An isoleucine in a surface loop, set between an aspartate and a valine, marks the site considered here on a biotin-requiring enzyme from Bacillaceae. The binder is a 74-residue helical minibinder that faces the site with its first two helices.

The target sequence, which may be one domain of the enzyme, is MSSYRTVQSEYQGKVEKVFVNRGGFVHEWEPLFSIKTAHGSVKKVEISSCGIVEKVNVRTGDIVVADMTLAILKEDQLPSGSD

The starting binder is SSGESEEEERNRRAYLYFKNVIRKYMAGEDEEEVKFAVEIFRDLSKEERDAVIKFFKENGEEDELELLLKLVNA

The structures and the direction of every change in binding are computed predictions, unconfirmed by measurement. Each step makes a mutation in the best design so far and is compared with that design, which at first is the starting binder.

The binder's Leu44, in a loop, only grazes the target's Ile63. Is Leu44Gln a predicted gain or loss for binding, in your view? Seemingly neither, and the mutation is not kept. Glutamine grazes Ile63 just as leucine does, so the contact is probably too marginal for polarity to matter.

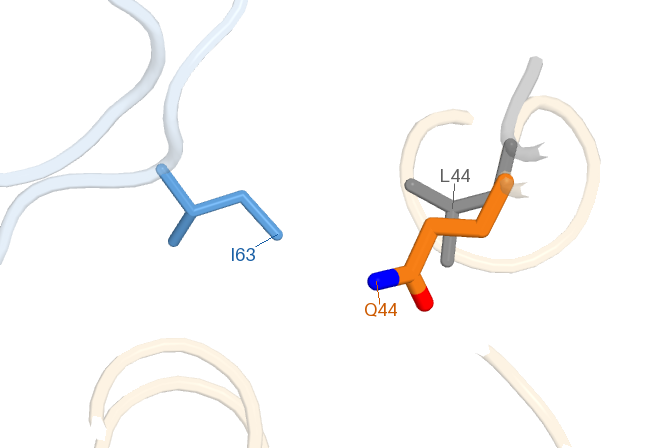
Leu44Gln beside the target's Ile63, with the old side chain in gray, the new one in orange and target residues in blue. The close-ups each come from a single predicted structure, whose polar contacts are dashed; the description keeps to bonds found in a majority of the models.

Glu61 lies in a binder loop and has no lasting contact with the target. Does Glu61Ala affect predicted binding? It doesn't appear to, and glutamate stays. Alanine makes no lasting contact either, and the lost negative charge is presumably too remote to count.

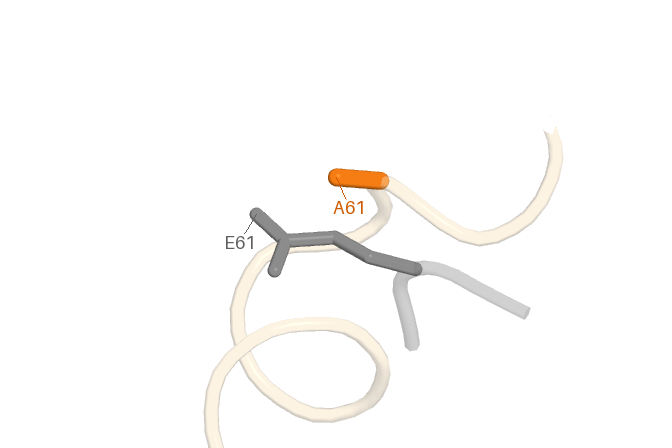
Glu61Ala, with no target residue near enough to draw.

On the binder's second helix, Glu33 rests against the target's Gln12 and hydrogen-bonds to it. If Glu33Tyr went in, would the modelled complex be more or less stable? Less stable, so the mutation is dropped. Tyrosine lies against the target's Ala38 and His39 instead, and the bond to Gln12 is gone. The new packing apparently cannot repay the loss of a well-placed polar partner.

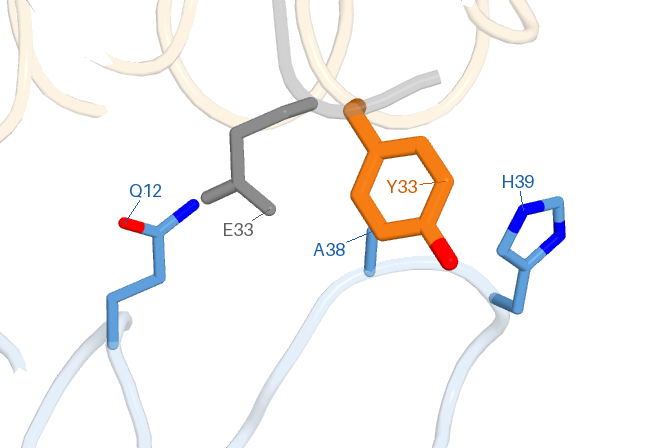
Glu33Tyr with the target's Gln12, Ala38 and His39.

Further along that helix, the binder's Ile40 sits against the target's Ile63. Would you expect Ile40Gln to be a gain or a loss? The prediction is a wash, and the mutation is set aside. Glutamine gives up Ile63 but hydrogen-bonds to the target's Lys14, while the binder's Asp43 gains a salt bridge to the same lysine. The polar gains may roughly offset the lost hydrophobic contact.

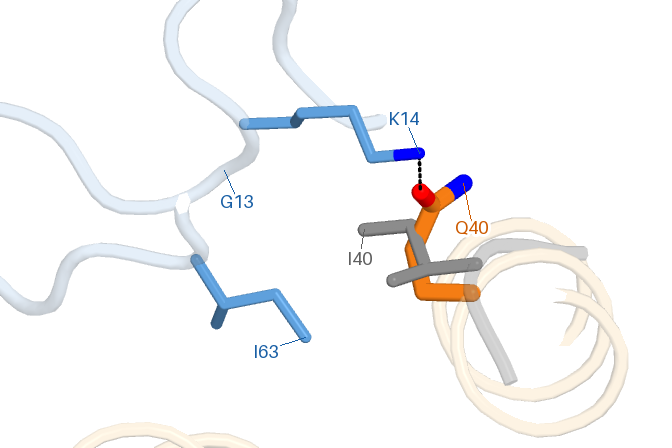
Ile40Gln with the target's Gly13, Lys14 and Ile63.

Glu4, near the start of the binder's first helix, has no regular partner on the target. Does Glu4Ala change computed binding? Apparently not, and it is not adopted. Alanine suits a helix, but it finds no partner here either.

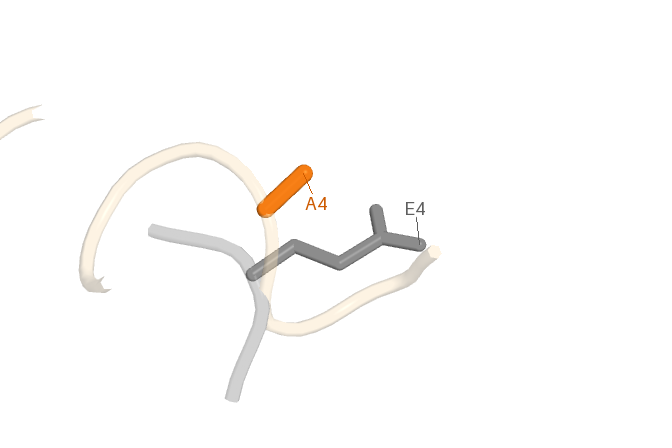
Glu4Ala, with no target residue within drawing range.

The binder's Tyr17, on the first helix, lies against the target's Gln12, Ile63 and Val65. With Tyr17Asp, would the predicted complex be more or less stable? Much less stable, and tyrosine stays. The variant has no reliably placed complex from which to read contacts. A short, charged side chain probably cannot cover this largely nonpolar patch, and burying it would mean stripping away its water.

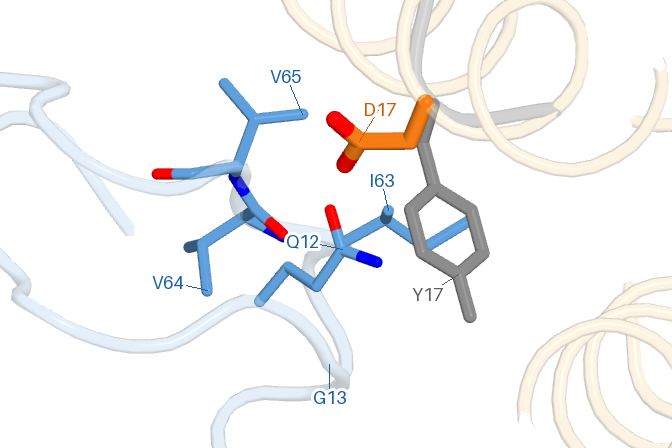
Tyr17Asp overlaid on the earlier design's pose, with the target's Gln12, Ile63 and Val65.

Asn20, a turn further along the binder's first helix, just brushes the target's Gln12. Is Asn20Phe a gain or a loss in the prediction? Seemingly neither, so asparagine remains. The ring does settle against Gln12, but covering a polar side chain with a hydrophobic one may bring little reward.

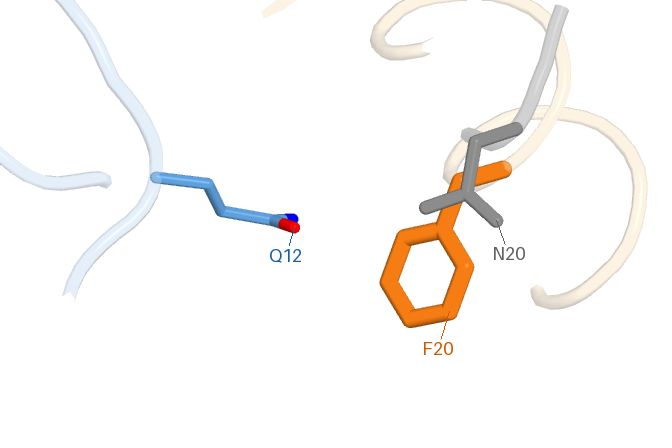
Asn20Phe beside the target's Gln12.

Ala51, in the binder's third helix, makes no sustained contact with the target. Does Ala51Gly alter predicted binding? It doesn't seem to, and it is not carried forward. Glycine likewise stays clear of the target, and although it tends to loosen helices, no cost shows here.

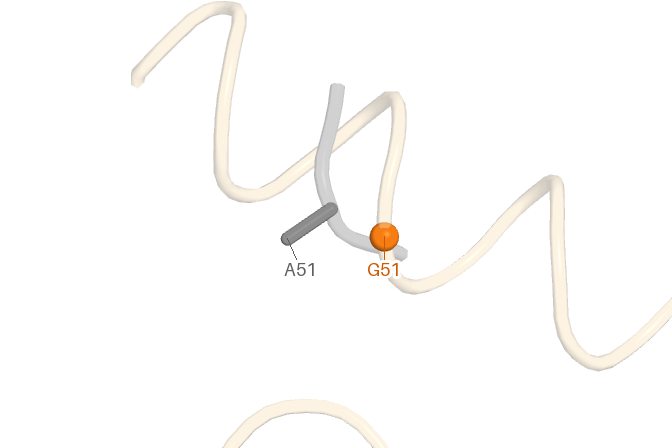
Ala51Gly, with no target residue close enough to show.

The binder's Ile40, on the second helix, still leans on the target's Ile63. If Ile40Leu went in, would the computed complex be more or less stable? More stable, and this becomes the best design so far. Leucine keeps Ile63 and also lies against the target's Lys14. Branching one carbon further from the backbone probably lets it reach both, whereas isoleucine and glutamine each engage only one.

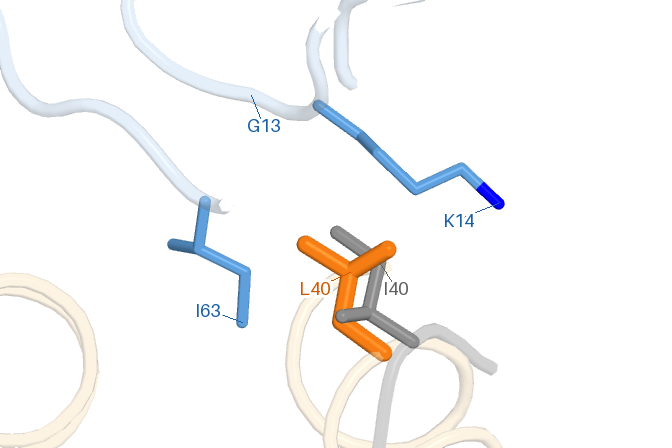
Ile40Leu with the target's Gly13, Lys14 and Ile63.

In the starting design, the binder's Tyr17 spans the target's Gln12, Ile63 and Val65. Is Tyr17Trp a predicted gain or loss, in your view? Seemingly a large loss, and it is rejected. No dependable binding arrangement emerges. The double ring may be too bulky for the space, which, together with the aspartate result, suggests a need for a closely fitting side chain.

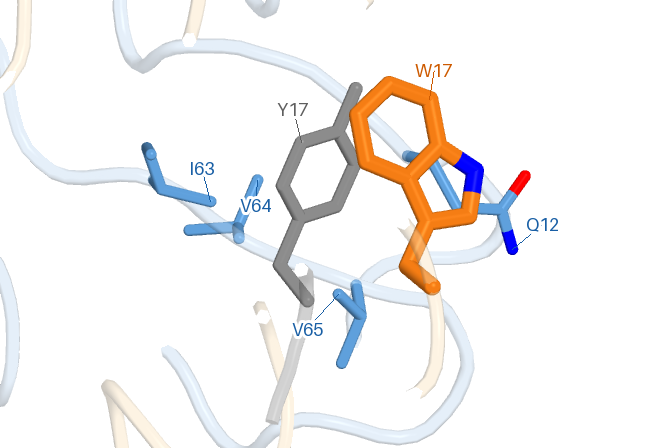
Tyr17Trp with the target's Gln12, Ile63, Val64 and Val65.

Phe36, on the binder's second helix, lies across the target's Gly13 and its strand residues Lys36, Thr37 and Ala38. Does Phe36Tyr affect modelled binding? It seems to: binding improves, and the mutation joins Ile40Leu in the best design so far. Tyrosine no longer rests on Gly13, but it keeps the three strand contacts and hydrogen-bonds to the backbone of the target's Lys36. The added hydroxyl likely anchors a ring that already fits.

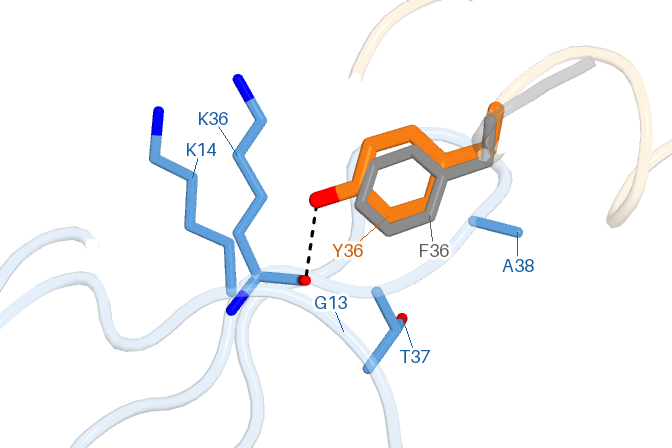
Phe36Tyr with the target's Gly13, Lys36, Thr37 and Ala38.

In this design, the binder's Tyr17 contacts the target's Gln12 and Ile63. Would Tyr17Phe make the predicted complex more or less stable? Less stable, so tyrosine is retained. Phenylalanine keeps both contacts and adds the target's Gly13, while the binder's Asn20 and Asp30 gain hydrogen bonds to the target's Gln12 and His39, respectively. These contacts do not explain the decline. The hydroxyl seems to matter, though no hydrogen bond from it to the target is evident.

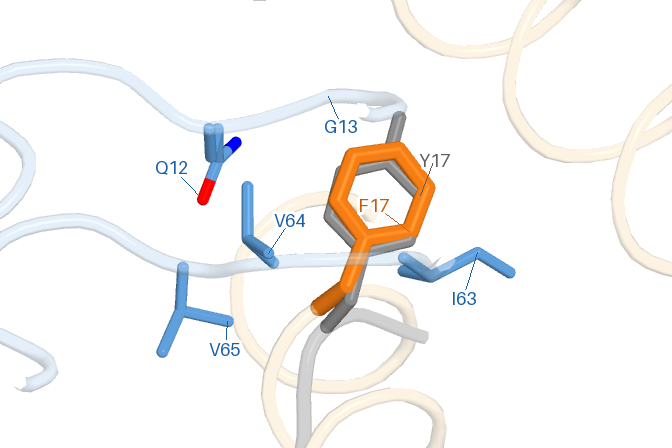
Tyr17Phe with the target's Gln12, Gly13, Ile63 and Val65.

Next door on the first helix, the binder's Phe18 presses on the target's Ile63. Would you expect a gain or a loss from Phe18Ile? A large loss is predicted, and the mutation is discarded. The variant cannot be placed on the target with any certainty. Isoleucine is hydrophobic too, but being shorter and branched near the backbone, it may fail to fill the ring's place.

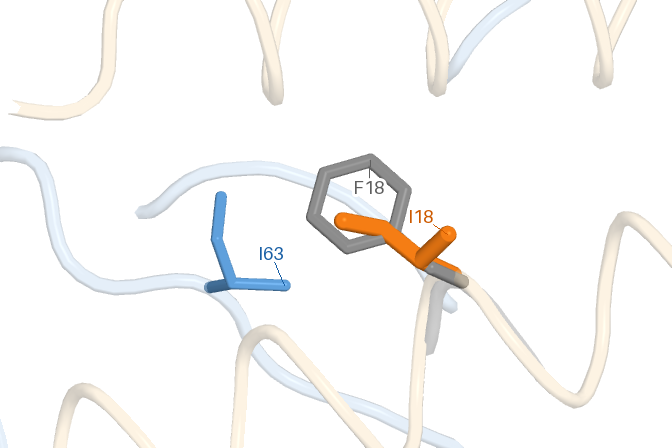
Phe18Ile beside the target's Ile63.

The binder's Arg13, on the first helix, forms a salt bridge with the target's Asp62 and lies against its Met68. Does Arg13Tyr affect predicted binding? It seems to: binding improves, and the mutation is added to the best design so far. Tyrosine gives up the salt bridge, keeps Met68 and gains the target's Val65. Covering these two nonpolar side chains is probably worth more than an ion pair that must compete with water.

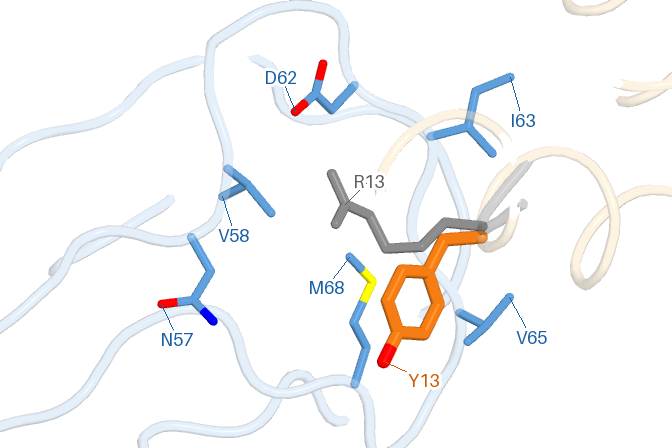
Arg13Tyr with the target's Asp62, Val65 and Met68.

The binder's Tyr36 covers the target's Lys36, Thr37 and Ala38 and bonds to the Lys36 backbone. With Tyr36Ser, would the modelled complex be more or less stable? Far less stable, and tyrosine stays. Serine touches only Ala38, and a new hydrogen bond from the binder's Asn20 to the target's Gln12 does not compensate. A hydroxyl seems of little use without a ring to cover the strand and carry it to the backbone.

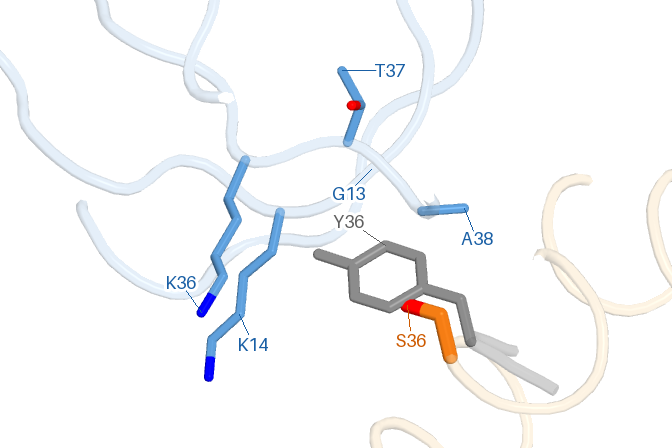
Tyr36Ser with the target's Lys36, Thr37 and Ala38.

Take the same binder residue, Tyr36, with its strand contacts and backbone hydrogen bond. Is Tyr36His a computed gain or loss? Seemingly a large loss, and it is not kept. Like serine, histidine retains only the target's Ala38. Its smaller, more polar ring probably offers neither the packing that phenylalanine and tyrosine share nor the reach of tyrosine's hydroxyl.

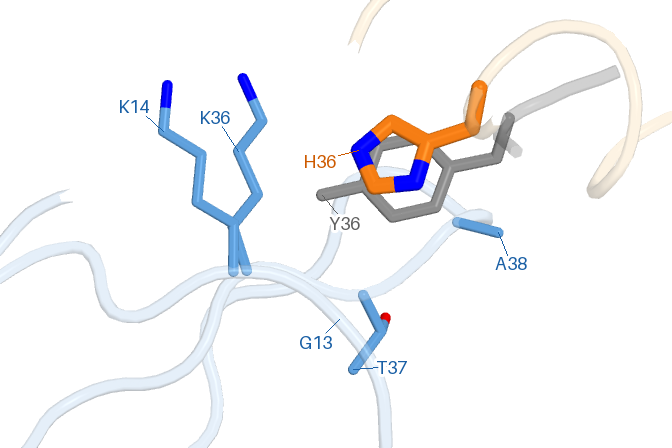
Tyr36His with the target's Lys36, Thr37 and Ala38.

The binder's Tyr13 rests on the target's Val65 and Met68. Does Tyr13Phe change predicted binding? It doesn't appear to, so tyrosine remains. Phenylalanine makes the same contacts, which suggests that the ring does the work here and the hydroxyl is dispensable, unlike at binder positions 17 and 36.

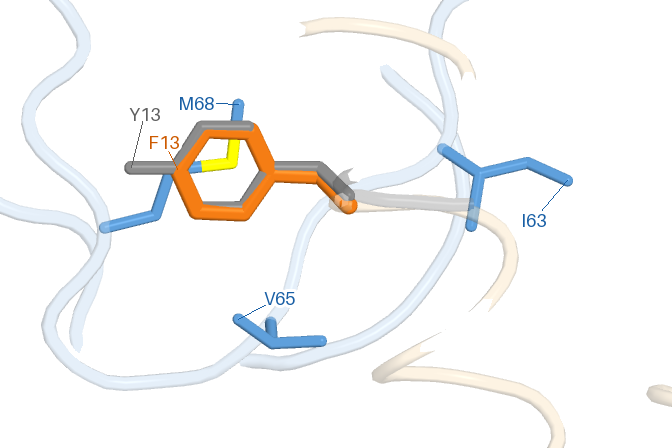
Tyr13Phe with the target's Ile63, Val65 and Met68.

The binder's Leu40 lies against the target's Lys14 and Ile63. If Leu40Asp went in, would the predicted complex be more or less stable? Much less stable, and leucine is kept. No trustworthy bound arrangement is found. Although a lysine is nearby, aspartate probably brings its charge too close to the nonpolar Ile63, whereas the longer, neutral glutamine is tolerated.

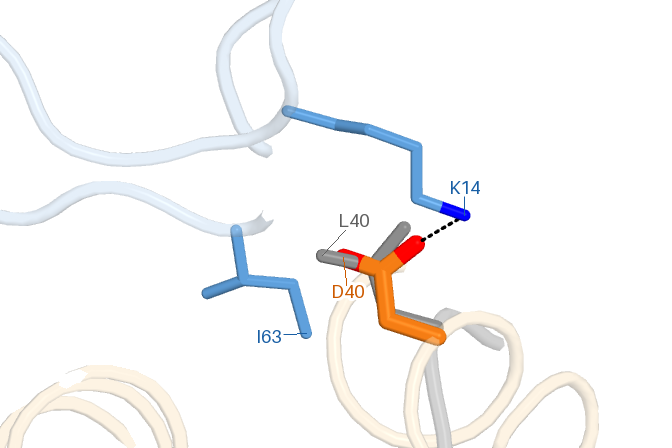
Leu40Asp with the target's Lys14 and Ile63.

Glu32, early in the binder's second helix, touches the target's His39. Is Glu32Pro a predicted gain or loss, in your view? Seemingly a wash, and glutamate stays. Proline touches His39 too, so this contact appears not to need a charge, and proline is often tolerated near the start of a helix.

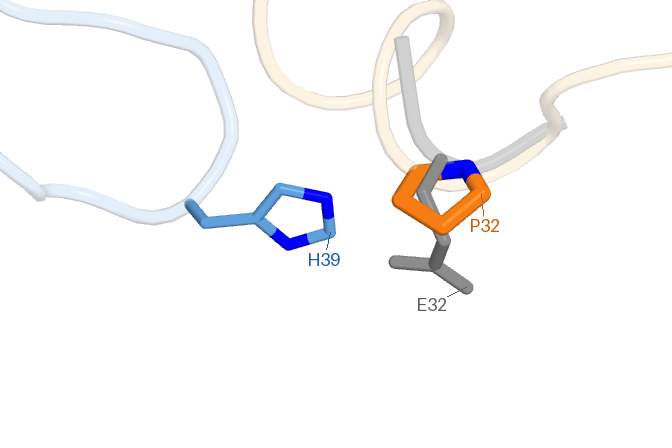
Glu32Pro beside the target's His39.

The best design overall is Arg13Tyr/Phe36Tyr/Ile40Leu. It is predicted to bind far better than the starting design, and its modelled interface is well defined.

Its sequence is SSGESEEEERNRYAYLYFKNVIRKYMAGEDEEEVKYAVELFRDLSKEERDAVIKFFKENGEEDELELLLKLVNA

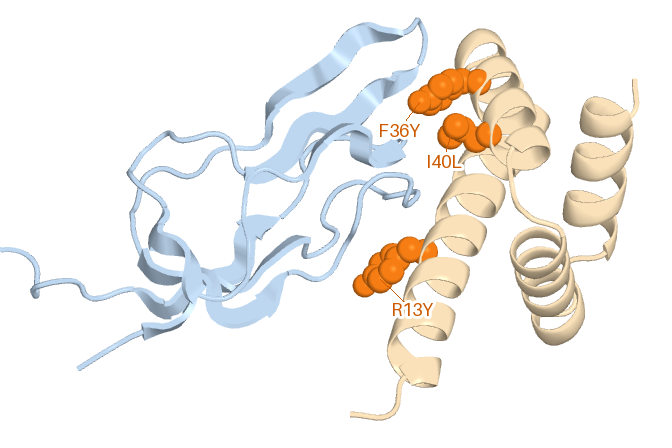
The whole final complex, with the target in pale blue, the binder in pale orange and the side chains that differ from the start as orange spheres.

The predictions favor a binder that surrounds the target's Ile63 with closely fitting, largely nonpolar side chains, here Ala14, Tyr17, Phe18 and Leu40. Binder position 17 prefers tyrosine to every alternative tried, position 18 prefers phenylalanine to isoleucine, and position 40 does best with leucine, which also reaches the target's Lys14. At binder position 13, either tyrosine or phenylalanine serves to cover the target's Val65 and Met68. Position 36 favors tyrosine, which both lies along the target's strand from Lys36 to Ala38 and bonds to its backbone.

Among the polar contacts, the predictions favor keeping the binder's Glu33 as a hydrogen-bond partner for the target's Gln12. The binder's Arg10 forms a salt bridge with the target's Asp62, though it sits near the like-charged Arg59 and its contribution is untested. The mutations tried at binder positions 4, 20, 32, 44, 51 and 61 make little predicted difference. The choices to avoid, according to the predictions, are tyrosine at 33 and phenylalanine at 17, and above all aspartate at 17 or 40, tryptophan at 17, isoleucine at 18, and small polar side chains at 36.